Q: Which surface of the target does this nanobody cover? The target is the divalent-cation tolerance protein CutA from a candidate division WOR-3 bacterium.

Target sequence: MEENIILIICTFPDKDSALKVSKFLIQNKLAACVNIFPCESFFYWENKLSEEKEYIAFIKTREKLFEKVKKEIEKIHPYSIPEIISFKISNVNEKYFEWVLRETKEVNI

Starting nanobody: QVQLQESGGGLVQPGGSLRLSCAASGSPISKKVSGWYRQPPGKQREWVATINQDGYTNYADSVKGRFAISRDNAKNTVYLQMNDLKPEDTAVYYCNATEFRVTSWGQGTQVTVSS

Computed backbone of the complex, before any changes:
């Protein structure tokens, strides 16, 4: 298969920042779809347990666009160390796969 | 933990200029993402501008071309130059700074643009 698609997970401190990044990605054809969910996060930072209300974005796009998406998010993300991780989509229905490709930029190697 | 204190707000006529300062203490802002936000009367706080640790700047459409965010790492201070001010720019202006995903906020400074 010449093209693979991925799910990118990225977290945000508030809904507005999640929406701004998502709109940028969609409008520039760097992602086909973004789902945004509220979440609660727990983690240690500087030896302190932190509890945060955040927003998580599920970003569907081409695997080959990951580096471009990452770089663009890093430019505008309100966190200094943003979470930007990806999962390969192992199985996808054909019509949805084709739609993702139509809505995103081709990357030539 | 960084502490932030805004200054430079005040009363200004339409078309005027102000420069806001956000003085940081307790840790360096050079490693943080810094931003300016504003809360207009009776409205929710809204994003104005951001400068990241690499120096990339971003602006809300409503202020693009009129406002400029900058950072002086030696003075541990972030600035917002506000030009061509309009009555709709009236708000309490807040600065923030984020390291990792932990954000600190200042207490705000009032900007009033009287028509």
């Amino acid at each position: 298969m010449e093209e693979n698609i991925i799910l990118i997970i990225c977290t945000f401190p508030d809904k507005d920042s999640a929406l701004k990044v998502s709109k940028f990605l969609i409008q520039n054809k760097l992602a086909a779809c973004v789902n945004i969910f509220p979440c609660e996060s727990f983690f240690y930072w500087e030896n302190k347990l932190s509890e945060e209300k955040e927003y998580i974005a599920f970003i569907k796009t081409r695997e080959k666009l990951f580096e471009k998406v990452k770089k663009e998010i890093e430019k505008i993300h309100p966190y200094s160390i943003p979470e930007i991780i990806s999962f390969k989509i192992s199985n996808v229905n054909e019509k949805y796969f084709e739609w993702v490709l139509r809505e995103t930029k081709e990357v030539n190697i | 933990q960084v502490q932030l204190q805004e200054s430079g707000g005040g009363l200004v006529q339409p078309g005027g200029s102000l420069r806001l300062s956000c003085a940081a203490s307790g840790s360096p802002i050079s490693k943080k993402v810094s931003g300016w936000y504003r809360q207009p009367p009776g409205k929710q706080r809204e994003w104005v501008a951001t400068i990241n640790q690499d120096g990339y700047t971003n602006y809300a459409d409503s202020v693009k071309g009129r406002f400029a965010i900058s950072r002086d790492n030696a003075k541990n201070t972030v600035y917002l130059q506000m030009n061509d001010l309009k009555p709709e720019d009236t708000a309490v202006y807040y600065c923030n700074a984020t390291e990792f995903r932990v954000t600190s906020w200042g207490q705000g400074t009032q900007v009033t643009v009287s028509s």

A: It covers CutA's loop from H77 to I81, the helix end just before it, and strands bearing aromatic F43 and W45 and acidic E54. The nanobody's CDR2 meets the helix end and loop, CDR1 touches the loop, and CDR3 spans loop and strands. Numbering is sequential along each chain, not an antibody scheme. Every structure here, and every gain, loss or neutral effect, is a computational estimate rather than a measurement.

Q: How does a candidate with Q53G/F100L fare?

A: It is strongly disfavored by the calculation, with no reliable placement on the target. In the starting design, Q53 in CDR2 hydrogen-bonds to the backbone of CutA's S80, while F100 in CDR3 rests against CutA's F43, W45 and I81. Shrinking either could remove needed contact.

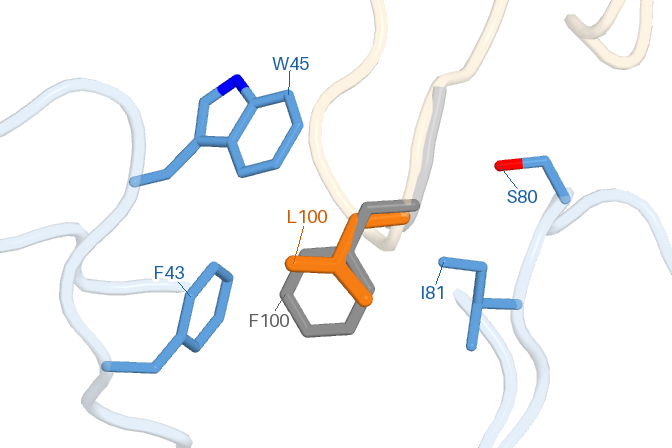
F100L beside target F43, W45, S80 and I81, with the old side chain gray, the new one orange and target residues blue. Dashes in these pictures mark polar contacts in a single prediction; the text counts only contacts that most of the models share.

Q: What about N52E in CDR2?

A: It comes out far behind the start in the prediction. N52 hydrogen-bonds to the backbone of target E74. No trustworthy complex emerges, but glutamate cannot donate such a bond and would bring negative charge near an acidic residue.

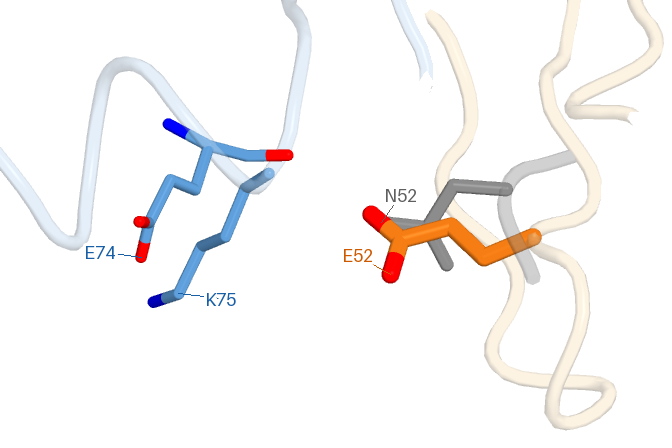
N52E near target E74 and K75.

Q: And T98G in CDR3?

A: The modelled interface improves greatly, making this the current lead. T98 leans on target Y79, whereas G98 forms a backbone-to-backbone hydrogen bond with target S80. The binder's K31 backbone also gains a bond to S80, and its E99 backbone to S80 and I81, while its F100 and N58 lose bonds to target S80 and K75, respectively. Glycine's flexibility probably lets CDR3 settle better along the target loop.

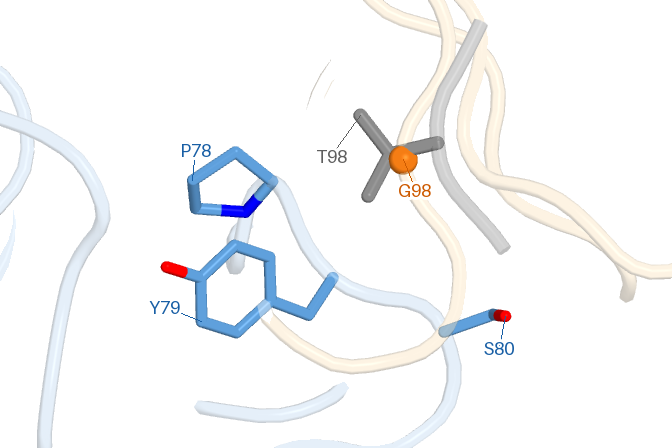
T98G alongside target P78, Y79 and S80.

Q: With G98 in place, what does N58R do?

A: It makes a poorer predicted binder. Both side chains at this CDR2 position lie against target I76, so the contacts don't explain the difference.

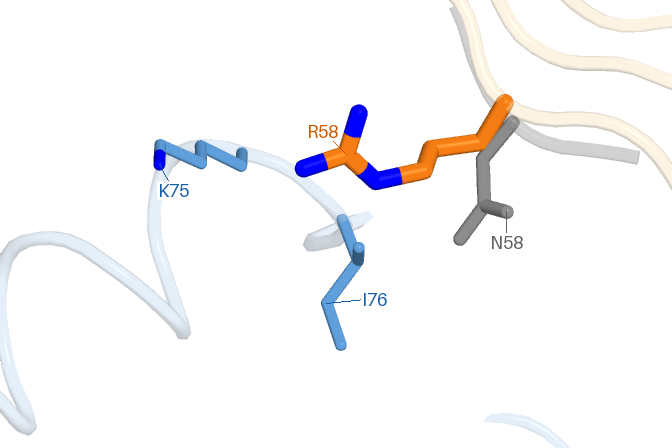
N58R next to target K75 and I76.

Q: How about N52G/F100K?

A: The calculation heavily disfavors the pair and finds no convincing binding arrangement. Glycine removes the amide that bonds to target E74's backbone, and lysine puts a charge where phenylalanine meets the target's hydrophobic F43, W45 and I81. Either could be responsible.

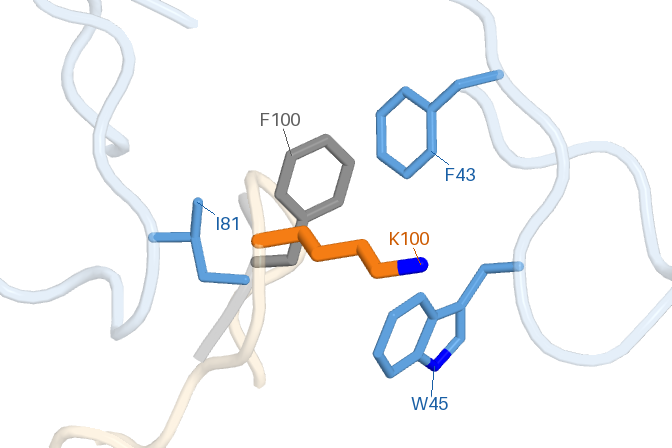
F100K with target F43, W45 and I81.

Q: What happens with Y56N/F100Y?

A: This candidate is a much poorer predicted binder, and its position is uncertain. It gives up the CDR2 ring that lies against target K75 and adds a hydroxyl to the ring facing the hydrophobic patch. The two effects can't be separated.

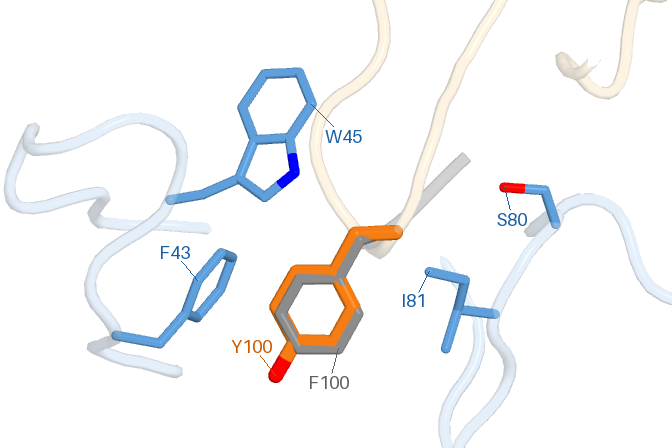
F100Y near target F43, W45, S80 and I81.

Q: And K32Y/Q53I?

A: It comes out about level in the prediction, so the current lead stays. Position 32 in CDR1 only grazes target S80 with either side chain. Isoleucine at 53 loses glutamine's hydrogen bond and most of its contact with S80, which suggests that the bond is dispensable.

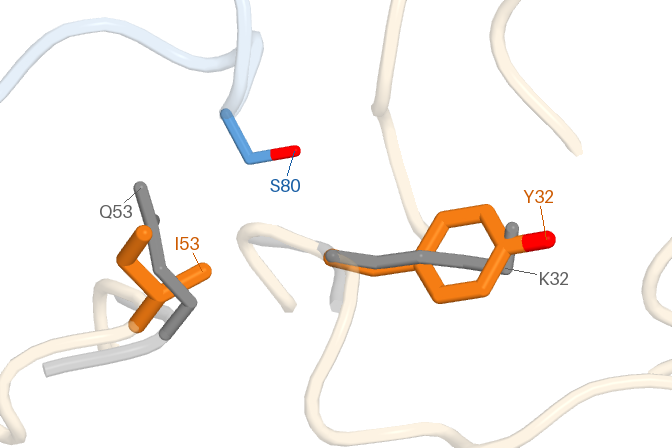
Q53I and K32Y around target S80.

Q: What does E99A/F100V give?

A: A candidate that falls far behind in the prediction, without a dependable bound structure. In the current lead, E99 lies against target W45 and I81, which the binder's F100 also covers. Shortening both side chains plausibly leaves that patch underfilled.

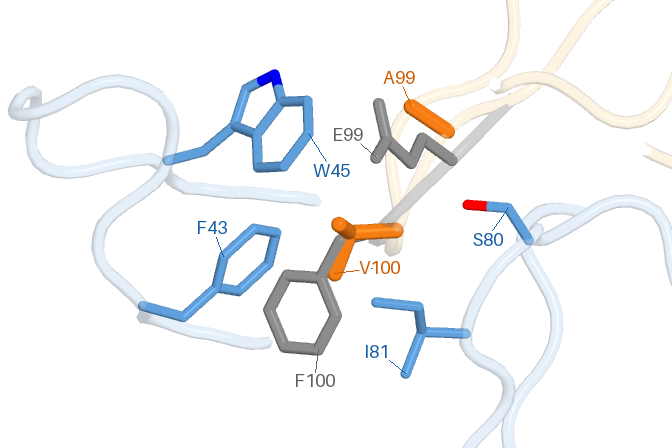
F100V and E99A by target F43, W45, S80 and I81.

Q: How does Y56S/T103S compare?

A: It is sharply disfavored by the calculation, which cannot place it reliably. T103 in CDR3 only brushes target P13 and Y79, so losing the Y56 ring from target K75 may matter more, though neither edit appears alone.

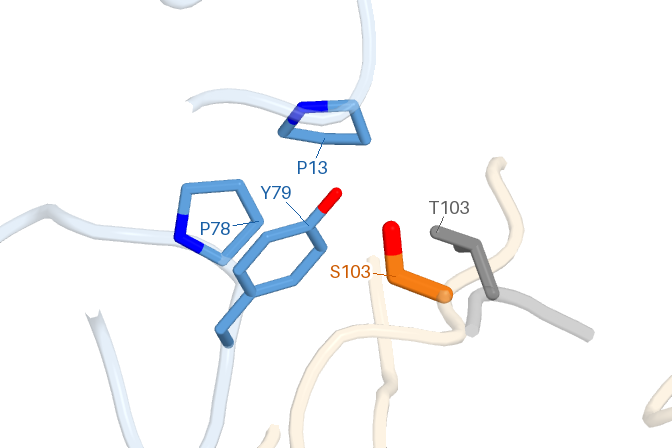
T103S near target P13, P78 and Y79.

Q: What about K32N/R101Y?

A: This is a far poorer predicted binder, with no clear binding mode. The binder's K32 is peripheral, but its R101 forms salt bridges with target E54 and E83, hydrogen-bonds to target S41, and lies along target F43 and Y79. Tyrosine cannot supply that positive charge, which is the likelier cause.

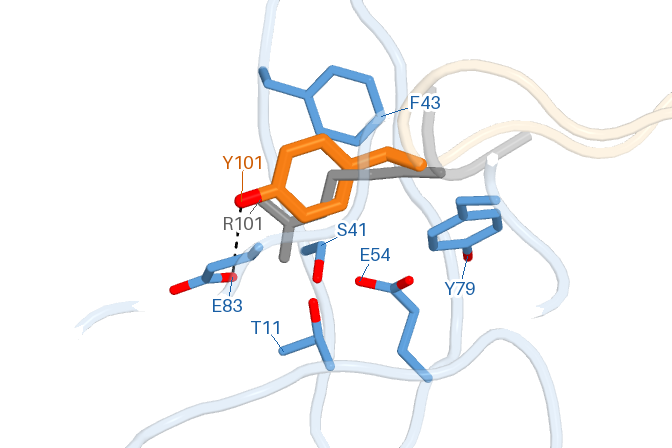
R101Y among target T11, S41, F43, E54, Y79 and E83.

Q: And N52Y?

A: The modelled interface deteriorates severely. Tyrosine trades the bond to target E74's backbone for packing and a backbone bond at target I76. Meanwhile the binder's Q53 and G98 lose their bonds to target S80, and its Y56 leaves target K75. The bulky ring seems to shift the surrounding fit.

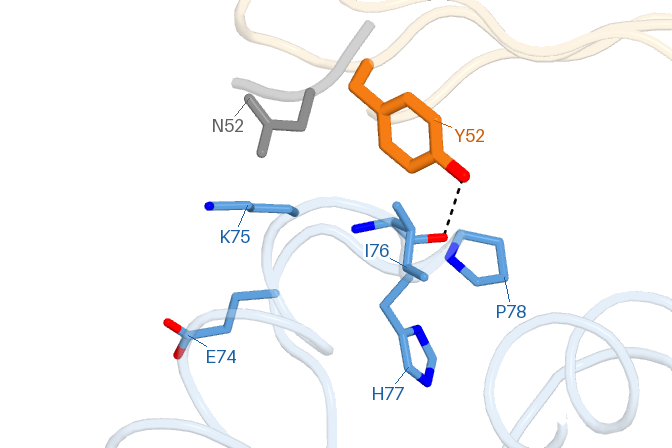
N52Y beside the target stretch from E74 to P78.

Q: How does N58M/R101K fare?

A: It comes out ahead in the prediction and becomes the current lead. Methionine offers target I76 a nonpolar partner. Lysine keeps the salt bridges to target E54 and E83 and hydrogen-bonds to target T11 instead of S41. The binder's N52 and Q53 lose their bonds to target E74 and S80, with N52 now bonding to target K75's backbone. Neither edit can take sole credit.

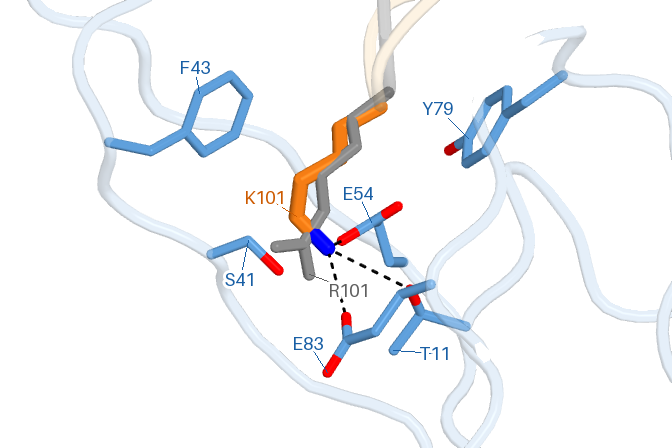
R101K among target T11, S41, F43, E54, Y79 and E83.

Q: From there, what does K101P do?

A: The calculation strongly disfavors it and yields no credible complex. Proline has neither the reach nor the charge to pair with target E54 and E83, and its ring may also disturb the binder's backbone bond to target Y79.

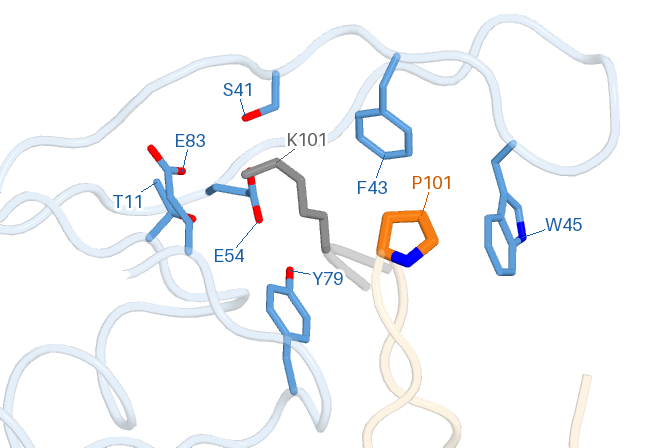
K101P with target residues including F43, E54, Y79 and E83.

Q: And F100I?

A: That gives a poorer predicted binder. Isoleucine still touches target W45 and I81 but no longer F43, and the binder's K101 stops packing against target Y79. Gains elsewhere, including binder V102 against target W45, don't compensate. A broad ring apparently spans this patch better than a branched chain.

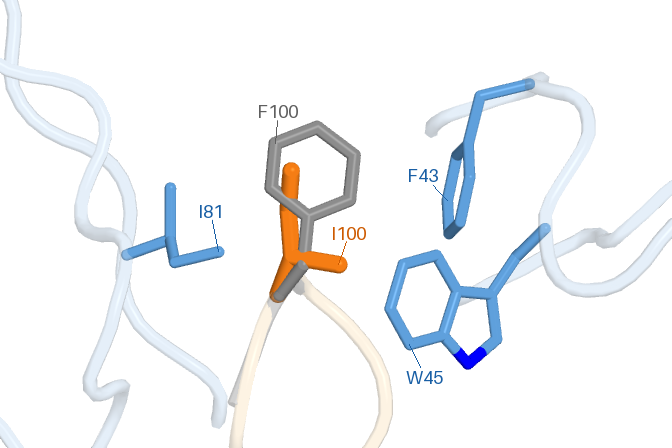
F100I facing target F43, W45 and I81.

Q: What about V33S in CDR1?

A: The modelled interface deteriorates. Valine nestles against target H77, P78, Y79 and S80. Serine gains a hydrogen bond to the H77 backbone but packs only against S80. Other contacts shift too, yet nonpolar coverage of this loop appears to be worth more than the new bond.

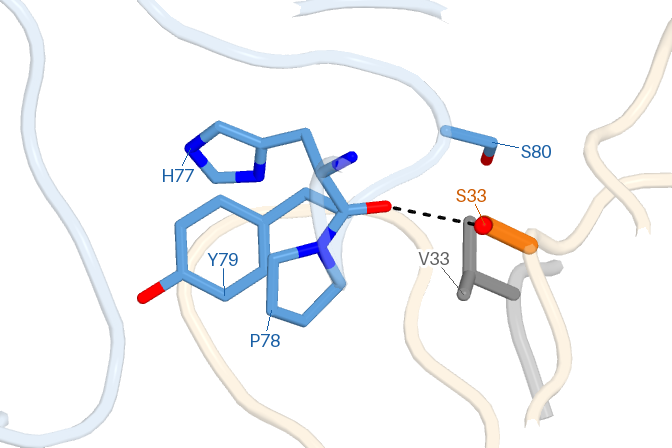
V33S against target H77, P78, Y79 and S80.

Q: How does V33E/Q53N do?

A: It lands far behind in the prediction, with no settled placement. Glutamate would press a charge against the loop that valine covers, while asparagine shortens the side chain touching target S80. The charge is the likelier problem, although the pair doesn't isolate it.

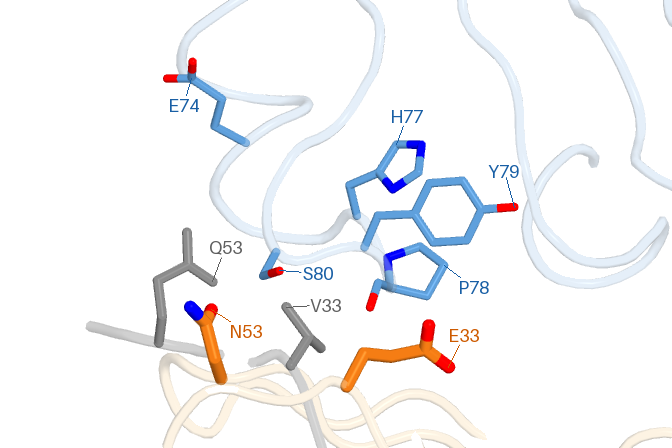
V33E and Q53N near target E74 and H77 through S80.

Q: And N52R?

A: It is disfavored by the calculation. Where asparagine bonds to target K75's backbone, arginine also reaches the backbones of target E74 and H77. It lies against K75, and the binder's Y56 loses that contact. The extra bonds may come at the price of displacing a neighbor.

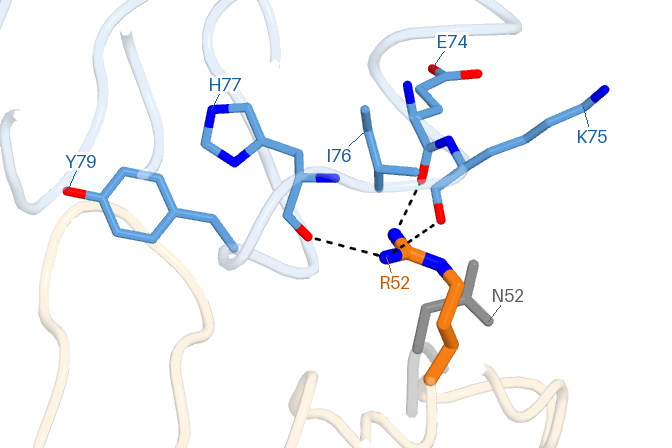
N52R beside target E74 through H77 and Y79.

Q: What happens with E99D/V102L in CDR3?

A: The result is a much poorer predicted binder whose bound arrangement is unresolved. Aspartate shortens a side chain that rests on target W45 and I81, bringing its charge nearer the backbone pairing with the target loop. Leucine adds bulk where valine meets target F43 and E52. Either might upset the fit.

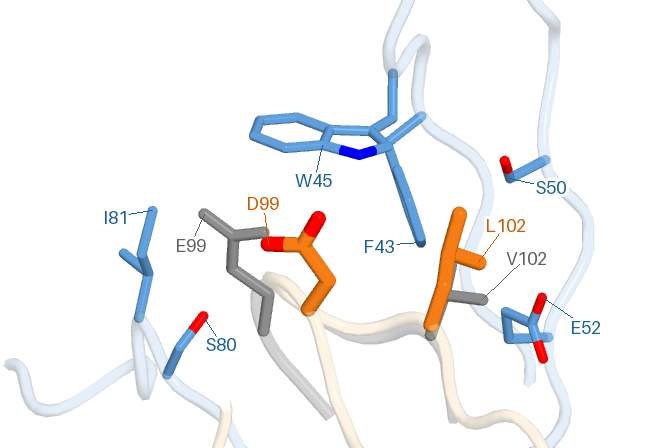
V102L and E99D with target F43, W45, S50, E52, S80 and I81.

Q: And V102F/T103L?

A: The modelled interface improves, and this becomes the current lead. Phenylalanine keeps valine's contact with target E52 and meets target W45 in place of F43. Leucine sits against target P13 and Y79, which threonine hardly reaches. The binder's E99 is no longer close to like-charged target E46, though its K101 loses packing against Y79. Wider hydrophobic coverage probably helps, through either edit or both.

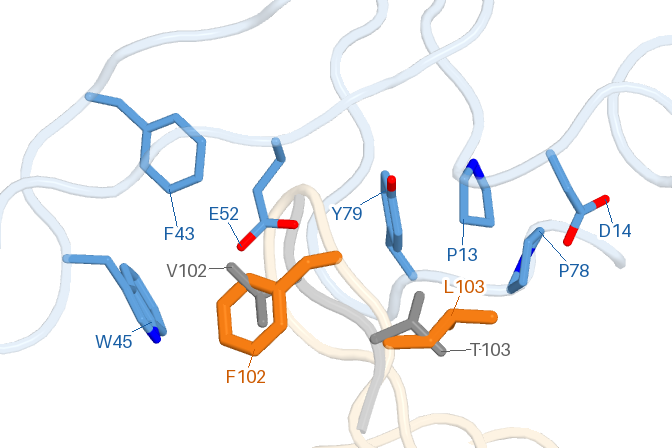
V102F and T103L with target residues including P13, F43, W45, E52 and Y79.

Q: Which design is best overall?

A: The one carrying N58M/T98G/R101K/V102F/T103L. It is a far better predicted binder than the start, and its interface is modelled with confidence.

Final nanobody: QVQLQESGGGLVQPGGSLRLSCAASGSPISKKVSGWYRQPPGKQREWVATINQDGYTMYADSVKGRFAISRDNAKNTVYLQMNDLKPEDTAVYYCNAGEFKFLSWGQGTQVTVSS

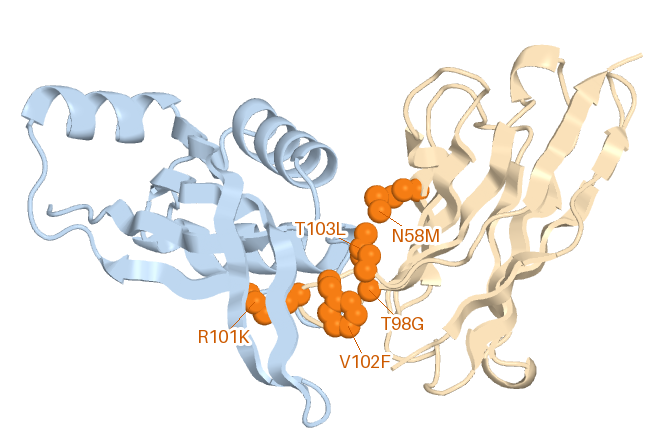
The whole final complex, with the target pale blue, the binder pale orange and side chains that differ from the start as orange spheres.

Q: So what does this target want from a binder?

A: The predictions favor a CDR3 whose backbone pairs with target S80 and I81, with glycine at 98 the only edit that brings a gain in isolation. They favor phenylalanine at 100 across target F43, W45 and I81, and a long, positive side chain at 101 for target E54 and E83. Larger hydrophobic residues at 102 and 103 help as a pair, as does methionine at 58 together with lysine at 101.

Elsewhere in the binder, they favor valine at 33 on the target loop and compact asparagine at 52 by the helix end. Its Y56 and E99 look worth keeping, though that evidence comes only from paired edits, while 32 and 53 appear to tolerate some change.

The predictions argue against glutamate or bulky residues at 52, arginine at 58, polar residues at 33, smaller side chains at 100 and losing the charge at 101. At 33 and 52, new hydrogen bonds do not appear to repay the packing they cost.